Designing a minibinder against the flagellar protein FliJ

The target is FliJ from Gammaproteobacteria, a component of the flagellar export machinery. The binding site lies along its helices, where aromatic and aliphatic side chains sit among polar and charged ones.

Target sequence: MGYHHPRARRLGIVLDLTRREEKDALQRWGDIQQRLTAEQEKRTQLNSYINDYRHQITTPSASAVSAGNIHNSLDFIQQIESALLQQETQISQLEAQNTSARNAYLETHNKADALEKMIERLEQEHQQGLNRLEQQESDEWANRRR

The binder is a 67-residue minibinder with three helices.

Starting sequence: PLTPRERLEGRILERLFEQAFDALREAAGDDESDDAIRARVREAMRREFTPRNIEALERLMEEKRRQ

This is the structural model for those sequences.
Amino acid sequence: MGYHHPRARRLGIVLDLTRREEKDALQRWGDIQQRLTAEQEKRTQLNSYINDYRHQITTPSASAVSAGNIHNSLDFIQQIESALLQQETQISQLEAQNTSARNAYLETHNKADALEKMIERLEQEHQQGLNRLEQQESDEWANRRR
Amino acid sequence: PLTPRERLEGRILERLFEQAFDALREAAGDDESDDAIRARVREAMRREFTPRNIEALERLMEEKRRQ
Repeated sequence: MGYHHPRARRLGIVLDLTRREEKDALQRWGDIQQRLTAEQEKRTQLNSYINDYRHQITTPSASAVSAGNIHNSLDFIQQIESALLQQETQISQLEAQNTSARNAYLETHNKADALEKMIERLEQEHQQGLNRLEQQESDEWANRRR
Repeated sequence: PLTPRERLEGRILERLFEQAFDALREAAGDDESDDAIRARVREAMRREFTPRNIEALERLMEEKRRQ
């Protein structure tokens, strides 16, 4: 309670609820961003390891390069590339969740800001009404002295 | 000791393990323990990869545990 205008008090209750929703939306958006960043970093490192692996199977070495060894290494890479498709799907889902969470935050943020500004206007109108009444009383007192 | 190639195979599989764990952890919520989820991931990976690849992963994880 801190508001004097009756409508401002009622809107203040809605503002408090909306600010709680905003805080929850911001937290969810932050959690998704953190998860998305972590998965993107894992993708980068996994791609780096796969590139290093490809380099090792194509680099001349003291050991014999046989068709069997190359075939087994290519089979491993093929299976890893299949798993990378699942990783890309997960990252795409996190990207969609991130967009949805960002929009939910912005919606509650904008709603709370609008409520706050409306409450400020109502409180200013209340104060202006008190100022007019005080001026009227002062003017009446001055007229009596005349 | 792990050869450089086996070490890379282990590191690749370790990253895939972590990816699968995170996906299953998110889908399961709080109803399933981390150890139960790891067991499910391990079983799935044993179906997808050769025993030799899985051995490289397990040896790499054992090396890290001893550090």

All structures and outcomes here come from computational predictions of the binding interface, and none is measured. Each trial makes substitutions in the current lead, the best binder so far, and is judged against it.

1. Problem: Binder Pro4 and Gln19, in helix 1, respectively graze target Gln56 and rest against Gln87, while binder Asn53, in helix 3, meets target Phe76. Is there any binding penalty from Pro4Arg, Gln19Ile and Asn53Asp? Solution: Yes, a large predicted penalty, with no reliable bound structure. Placing a charge beside an aromatic ring may contribute, but the substitutions cannot be judged separately here.

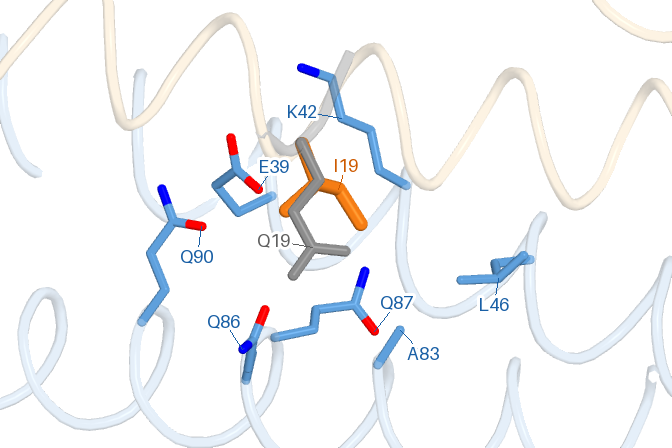
Gln19Ile is overlaid on the earlier pose near target Lys42 and Gln87, with the old side chain gray, the new one orange and target residues blue. Each close-up shows one of several predicted models, with close polar atoms joined by dashes; the discussion ignores those that don't recur across predictions.

2. Problem: Binder Gln19 lies against target Gln87. Which tag fits Gln19Ile alone: better, worse or tie? Solution: Worse, by prediction, and the binder's placement is uncertain. Isoleucine may suit this polar neighbor less well in the starting design. The loss is smaller than in trial 1, suggesting that the other substitutions there add harm.

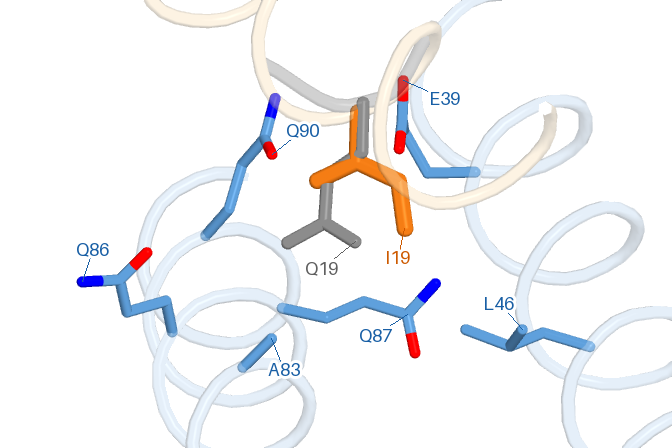
Gln19Ile is overlaid on the earlier pose near target Gln86, Gln87 and Gln90.

3. Problem: In binder helix 1, Leu8 touches target Asp52, Tyr53 and Gln56; Ile12 nestles among target Leu46, Tyr49, Ile50, Phe76 and Ile80; and Ala23 has no steady partner. Is the Leu8Val, Ile12Ala, Ala23Thr variant likely to gain or lose affinity? Solution: Likely to lose a great deal. No dependable complex emerges, but the shorter side chains at 8 and 12 probably leave hydrophobic surface uncovered.

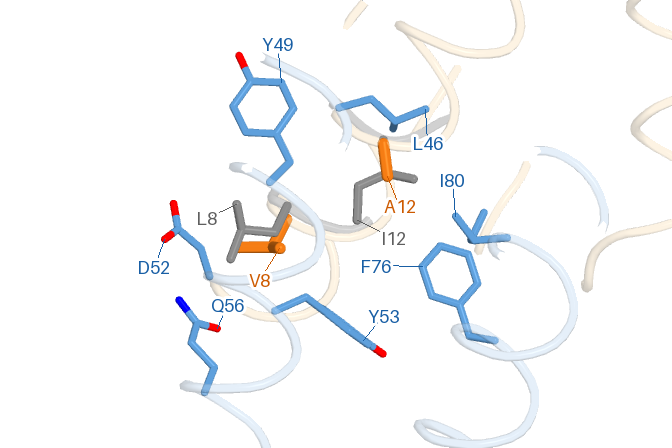
Ile12Ala and Leu8Val are set on the earlier pose beside target Tyr49, Tyr53 and Phe76.

4. Problem: Binder Leu16, in helix 1, touches target Ala83. Binder Phe49, in a loop, covers target Phe76, Gln79 and Ile80, and binder Asn53 also meets Phe76. Are Leu16Val, Phe49Ser and Asn53Glu together an upgrade or a downgrade for binding? Solution: A steep predicted downgrade, with the complex unresolved. One plausible cause is that a small, polar serine cannot replace a broad aromatic face.

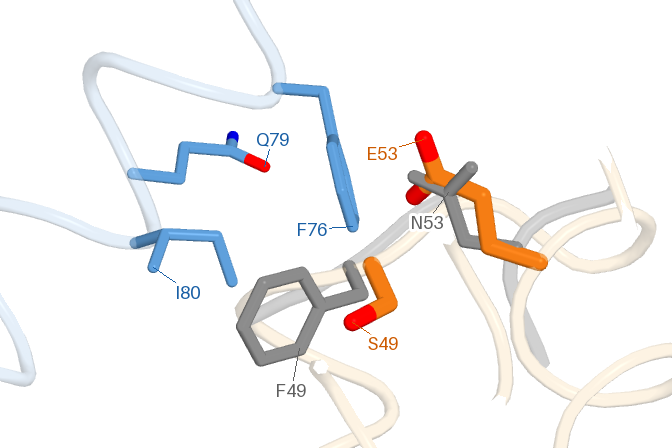
Phe49Ser and Asn53Glu are set on the earlier pose beside target Phe76, Gln79 and Ile80.

5. Problem: Along binder helix 1, Arg11 leans on target Tyr49, Ile12 fills the hydrophobic patch, and Asp22 forms a salt bridge with target Lys42 near the like-charged Glu39. Is the Arg11His, Ile12Thr, Asp22Val variant a weaker or stronger partner? Solution: Much weaker, the prediction suggests, and it cannot be placed reliably. A hydroxyl among nonpolar residues and the removal of a salt bridge could both be costly.

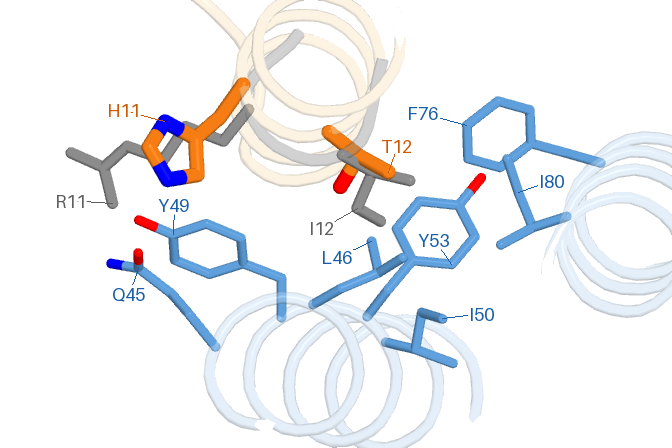
Ile12Thr and Arg11His appear on the earlier pose with target Leu46, Tyr49 and Ile50.

6. Problem: Binder Glu18, in helix 1, has no lasting contact, Asp22 pairs with target Lys42, and binder Phe49 covers target Phe76, Gln79 and Ile80. Any binding penalty from Glu18His, Asp22Leu and Phe49Glu? Solution: Yes, a heavy computed one, without a trustworthy structure. Burying a carboxylate where the ring sat would mean stripping away its water, which may explain part of the loss.

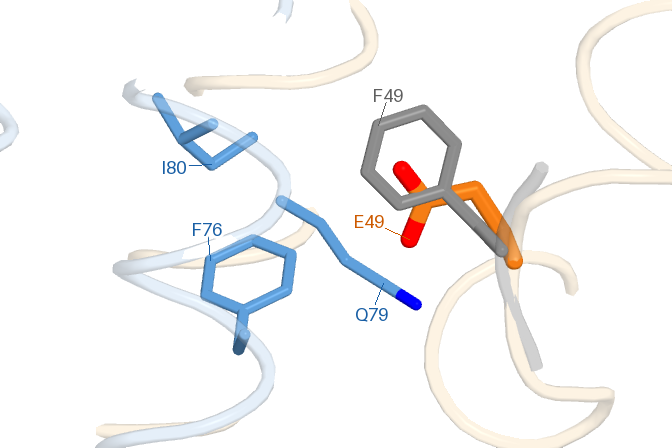
Phe49Glu appears on the earlier pose with target Phe76, Gln79 and Ile80.

7. Problem: Binder Arg5, in helix 1, touches target Tyr53 and Ile57 and hydrogen-bonds to Ser73, while binder Ile12 and Asn53 both meet target Phe76. Is the Arg5Leu, Ile12Pro, Asn53His variant better, worse or tied? Solution: Far worse in prediction, with no clear binding arrangement. Proline lacks the backbone hydrogen that a helix uses for bonding, so it may distort helix 1 in the middle of the interface.

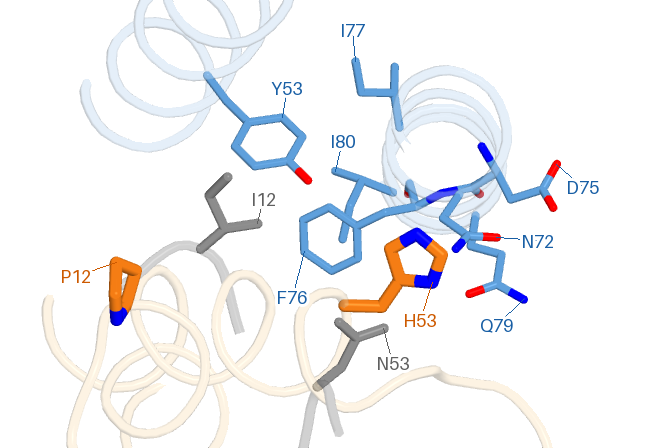
Ile12Pro and Asn53His are laid on the earlier pose near target Tyr53, Phe76 and Ile80.

8. Problem: Binder Ala23, in helix 1, makes no steady contact with the target. Is Ala23Arg likely to gain or lose affinity? Solution: Likely to gain, according to the prediction. Arg23 hydrogen-bonds to target Gln86, and binder Leu16 picks up target Ile80. The long side chain apparently reaches polar surface that alanine cannot. This variant becomes the current lead.

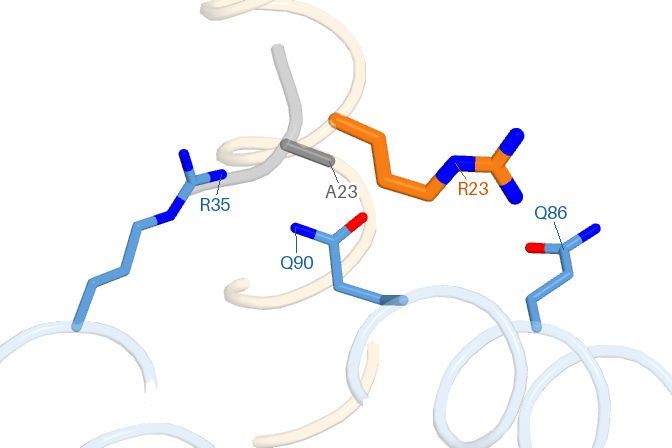
Ala23Arg is shown with target Arg35, Gln86 and Gln90.

9. Problem: Binder Arg11 rests on target Tyr49, Gln19 on target Gln87, and Phe49 on target Phe76, Gln79 and Ile80. Is the Arg11Met, Gln19Thr, Phe49Leu variant an upgrade or a downgrade? Solution: A large modelled downgrade, and its position is uncertain. Leucine is hydrophobic but may not match the ring's size and shape, although either accompanying substitution could also be responsible.

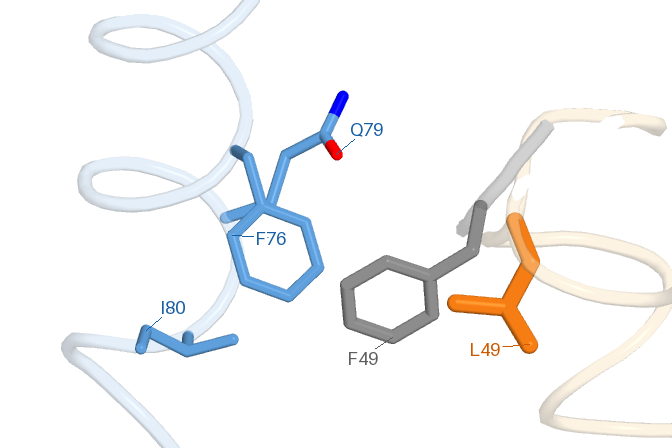
Phe49Leu is laid on the earlier pose near target Phe76, Gln79 and Ile80.

10. Problem: Binder Gln19 meets target Gln87, Glu26 in helix 1 forms a salt bridge with target Arg35, and binder Glu62 in helix 3 has no regular partner. Do Gln19Leu, Glu26Ala and Glu62Arg make a weaker or stronger binder? Solution: A far weaker one is predicted, with no convincing complex. Alanine cannot pair with Arg35, which offers one possible explanation.

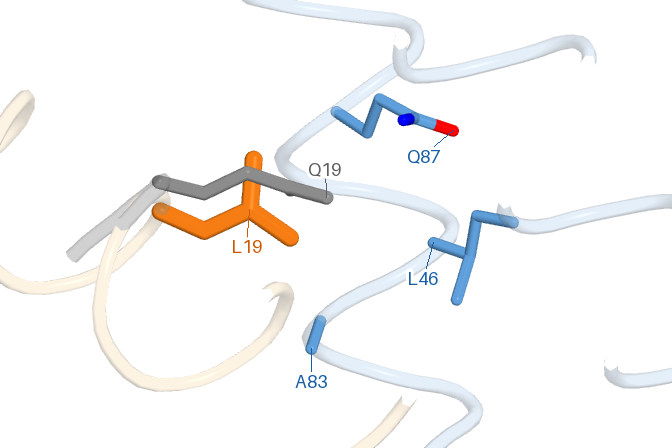
Gln19Leu is overlaid on the earlier pose beside target Leu46, Ala83 and Gln87.

11. Problem: Binder Arg5 now touches target Tyr53 and hydrogen-bonds to Ser73 and the Asn69 backbone. Binder Ile12 occupies the hydrophobic patch, and Arg15, a turn along, hydrogen-bonds to target Gln45 and lies across Leu46 and Tyr49. Any binding penalty from Arg5Leu, Ile12Pro and Arg15Ile? Solution: Yes, a severe one is expected, and no placement is secure. As in trial 7, proline within the helix is the chief suspect, though both trials also share Arg5Leu.

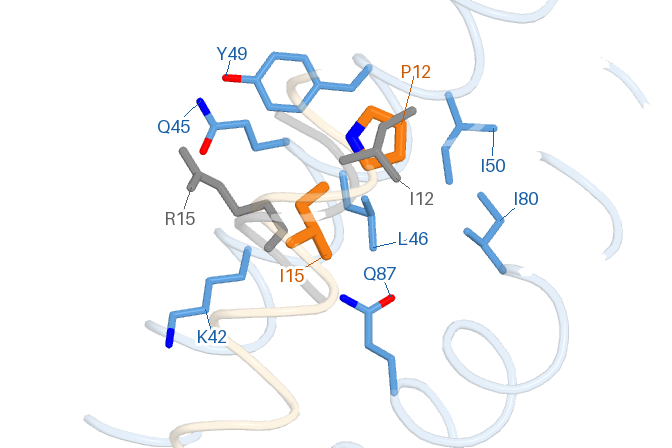
Ile12Pro and Arg15Ile are overlaid on the earlier pose beside target Gln45, Leu46 and Tyr49.

12. Problem: Binder Arg11 leans on target Tyr49 and Gln19 on target Gln87, while Thr50 in the binder's loop has no steady contact. Which tag fits Arg11Glu, Gln19Ile and Thr50Ala together: better, worse or tie? Solution: Better, by prediction. Glu11 stays against Tyr49 and adds a hydrogen bond to it, Ile19 meets target Lys42, and Ala50 just brushes target Gln79. Binder Leu16 gains target Leu46, binder Arg23 gains target Gln90, and binder Arg15 shifts its packing from target Leu46 to Gln45. A carboxylate suits a tyrosine hydroxyl, and isoleucine can lie along lysine's hydrocarbon stem, so both may help. Since Gln19Ile alone loses in trial 2, either its effect depends on its neighbors or the other substitutions outweigh it. All three pass into the current lead.

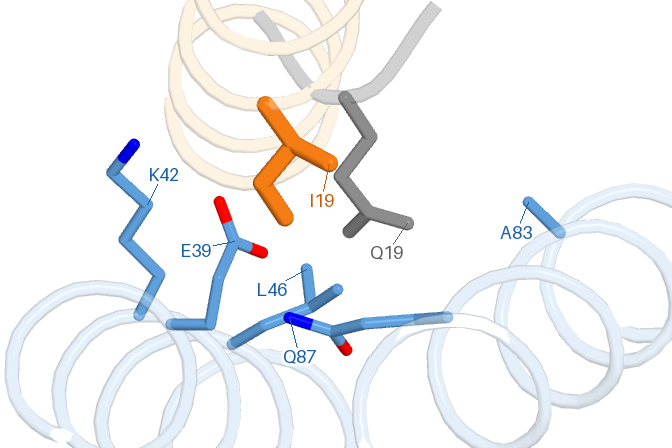
Gln19Ile is shown with target Glu39, Lys42, Leu46 and Gln87.

13. Problem: Binder Leu13, in helix 1, and Asn53 both touch target Phe76, and binder Ala50 grazes target Gln79. Is the Leu13Arg, Ala50Glu, Asn53Asp variant likely to gain or lose affinity? Solution: It is predicted to lose heavily, leaving no reliable structure to inspect. The new charges probably suit the nonpolar surface around Phe76 poorly.

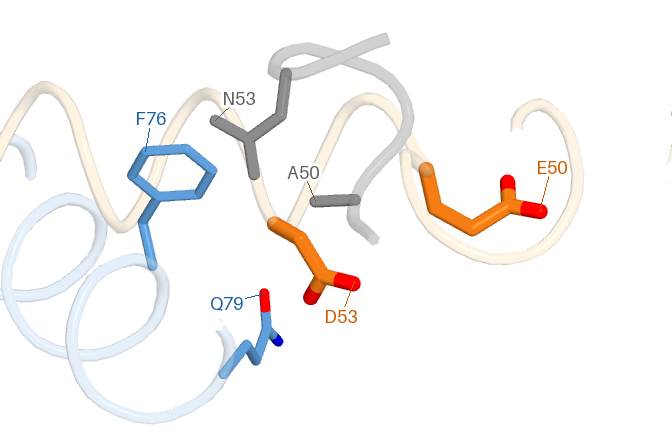
Asn53Asp and Ala50Glu are set on the earlier pose near target Phe76 and Gln79.

14. Problem: Binder Glu26 pairs with target Arg35, binder Phe49 covers target Phe76, Gln79 and Ile80, and binder Arg52, in helix 3, touches target Asn72. Are Glu26Asp, Phe49Asp and Arg52Glu an upgrade or a downgrade? Solution: A major computed downgrade, with the binding geometry unsettled. Loss of the ring again seems a likely cause, and the shorter acid at 26 may also struggle to reach Arg35.

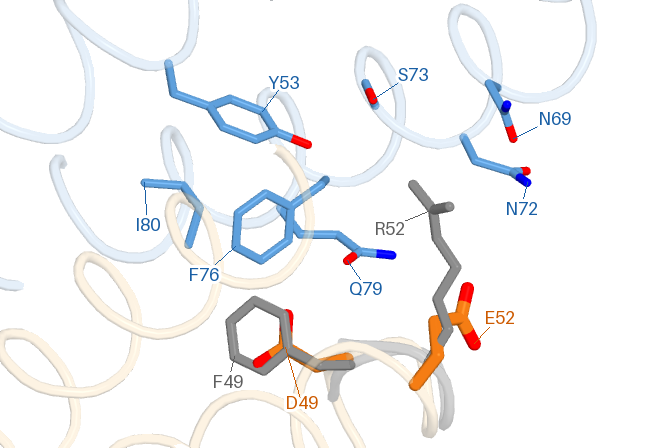
Phe49Asp and Arg52Glu are set on the earlier pose near target Asn72, Phe76 and Ile80.

15. Problem: Binder Pro4 skims target Gln56, Ile19 rests on target Lys42, and Arg52 on target Asn72. Is the Pro4Asn, Ile19His, Arg52Ser variant a weaker or stronger partner? Solution: Apparently neither, as predicted binding is about the same. Asn4 touches and hydrogen-bonds to Gln56, while His19 meets target Gln87 and hydrogen-bonds to Gln90. Ser52 has no steady partner, however, and binder Arg15 and Leu16 lose their packing against target Gln45 and Leu46, respectively. Gains and losses seem to cancel, and the current lead stays.

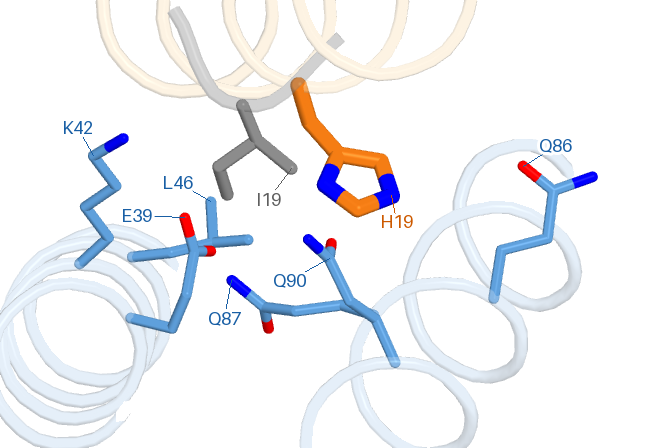
Ile19His is shown with target Lys42, Gln87 and Gln90.

16. Problem: Binder Pro4 skims target Gln56, Arg5 rests on target Tyr53, and Arg15 on target Gln45 and Tyr49. Any binding penalty from Pro4Asn, Arg5Thr and Arg15Val? Solution: None; the prediction is a bonus. Asn4 only brushes Gln56 and Thr5 keeps Tyr53, while Val15 fits among target Lys42, Gln45, Leu46 and Tyr49. Binder Glu48, in helix 2, gains a backbone hydrogen bond with target Gln79, and binder Arg52 hydrogen-bonds to target Ser73. Compact nonpolar packing at 15 is a plausible reason, though valine is not tested alone. The current lead takes all three substitutions.

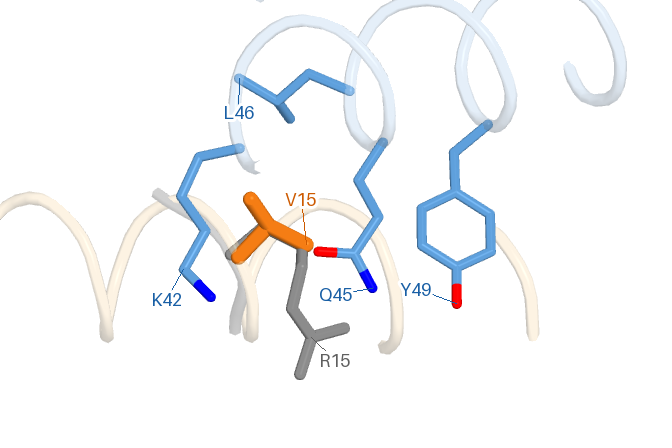
Arg15Val is shown with target Lys42, Gln45, Leu46 and Tyr49.

17. Problem: Binder Glu11 hydrogen-bonds to target Tyr49, Val15 sits among target Lys42, Gln45, Leu46 and Tyr49, and binder Asn53 meets target Phe76. Is the Glu11Arg, Val15Ser, Asn53Gln variant better, worse or tied? Solution: Worse, as modelled. Arg11 touches Tyr49 without the hydrogen bond, Ser15 only grazes its neighbors, and Gln53 keeps Phe76. Binder Leu16 lets go of target Leu46, and binder Arg52 of target Asn72 and Ser73. Looser packing and the missing hydrogen bonds probably share the blame.

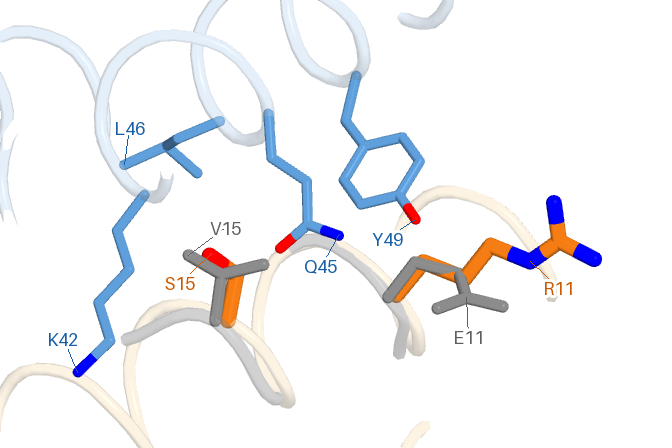
Val15Ser and Glu11Arg are shown with target Lys42, Gln45, Leu46 and Tyr49.

18. Problem: Binder Ile12 contacts target Tyr49, Ile50, Tyr53, Phe76 and Ile80, binder Leu13 also touches Phe76, and binder Arg52 engages target Asn72 and Ser73. Is the Ile12Gly, Leu13Gly, Arg52Val variant likely to gain or lose affinity? Solution: A large loss is expected, and no credible complex emerges. Adjacent glycines remove the packing side chains and probably loosen the helix too.

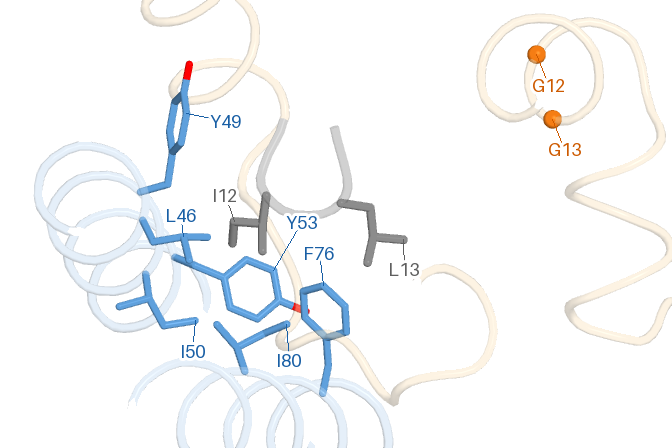
Ile12Gly and Leu13Gly appear on the earlier pose with target Tyr49, Tyr53, Phe76 and Ile80.

The best design is the variant from trial 16, predicted to bind far better than the start. It carries Pro4Asn, Arg5Thr, Arg11Glu, Arg15Val, Gln19Ile, Ala23Arg and Thr50Ala.

Final sequence: PLTNTERLEGEILEVLFEIAFDRLREAAGDDESDDAIRARVREAMRREFAPRNIEALERLMEEKRRQ

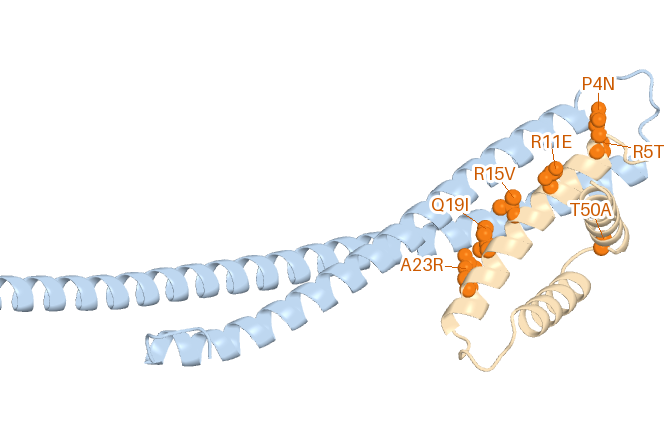
The final complex has the target in pale blue and the binder in pale orange, with side chains that differ from the start as orange spheres.

What, then, does this target want? The predictions favor hydrophobic cover for the patch around its Tyr49, Tyr53, Phe76 and Ile80. The binder supplies a branched aliphatic side chain at 12 and an aromatic ring at 49, flanked by leucines at 8, 13 and 16 and a compact nonpolar residue at 15. Every variant that replaces Ile12 or Phe49 fares far worse, although each carries other substitutions too.

Around that core, the predictions favor polar side chains that reach a partner: binder Glu9 and Glu11 for target Tyr53 and Tyr49, binder Glu26 for target Arg35, binder Arg52 for target Ser73, and binder Arg23 for target Gln86 or Gln90. Only Arg23 has its benefit shown in isolation. Binder position 19 appears to accept glutamine, isoleucine or histidine, depending on context.

The same predictions argue against proline or glycine in the middle of helix 1, small or polar replacements at binder positions 12 and 49, serine at 15, and new charges crowded around target Phe76.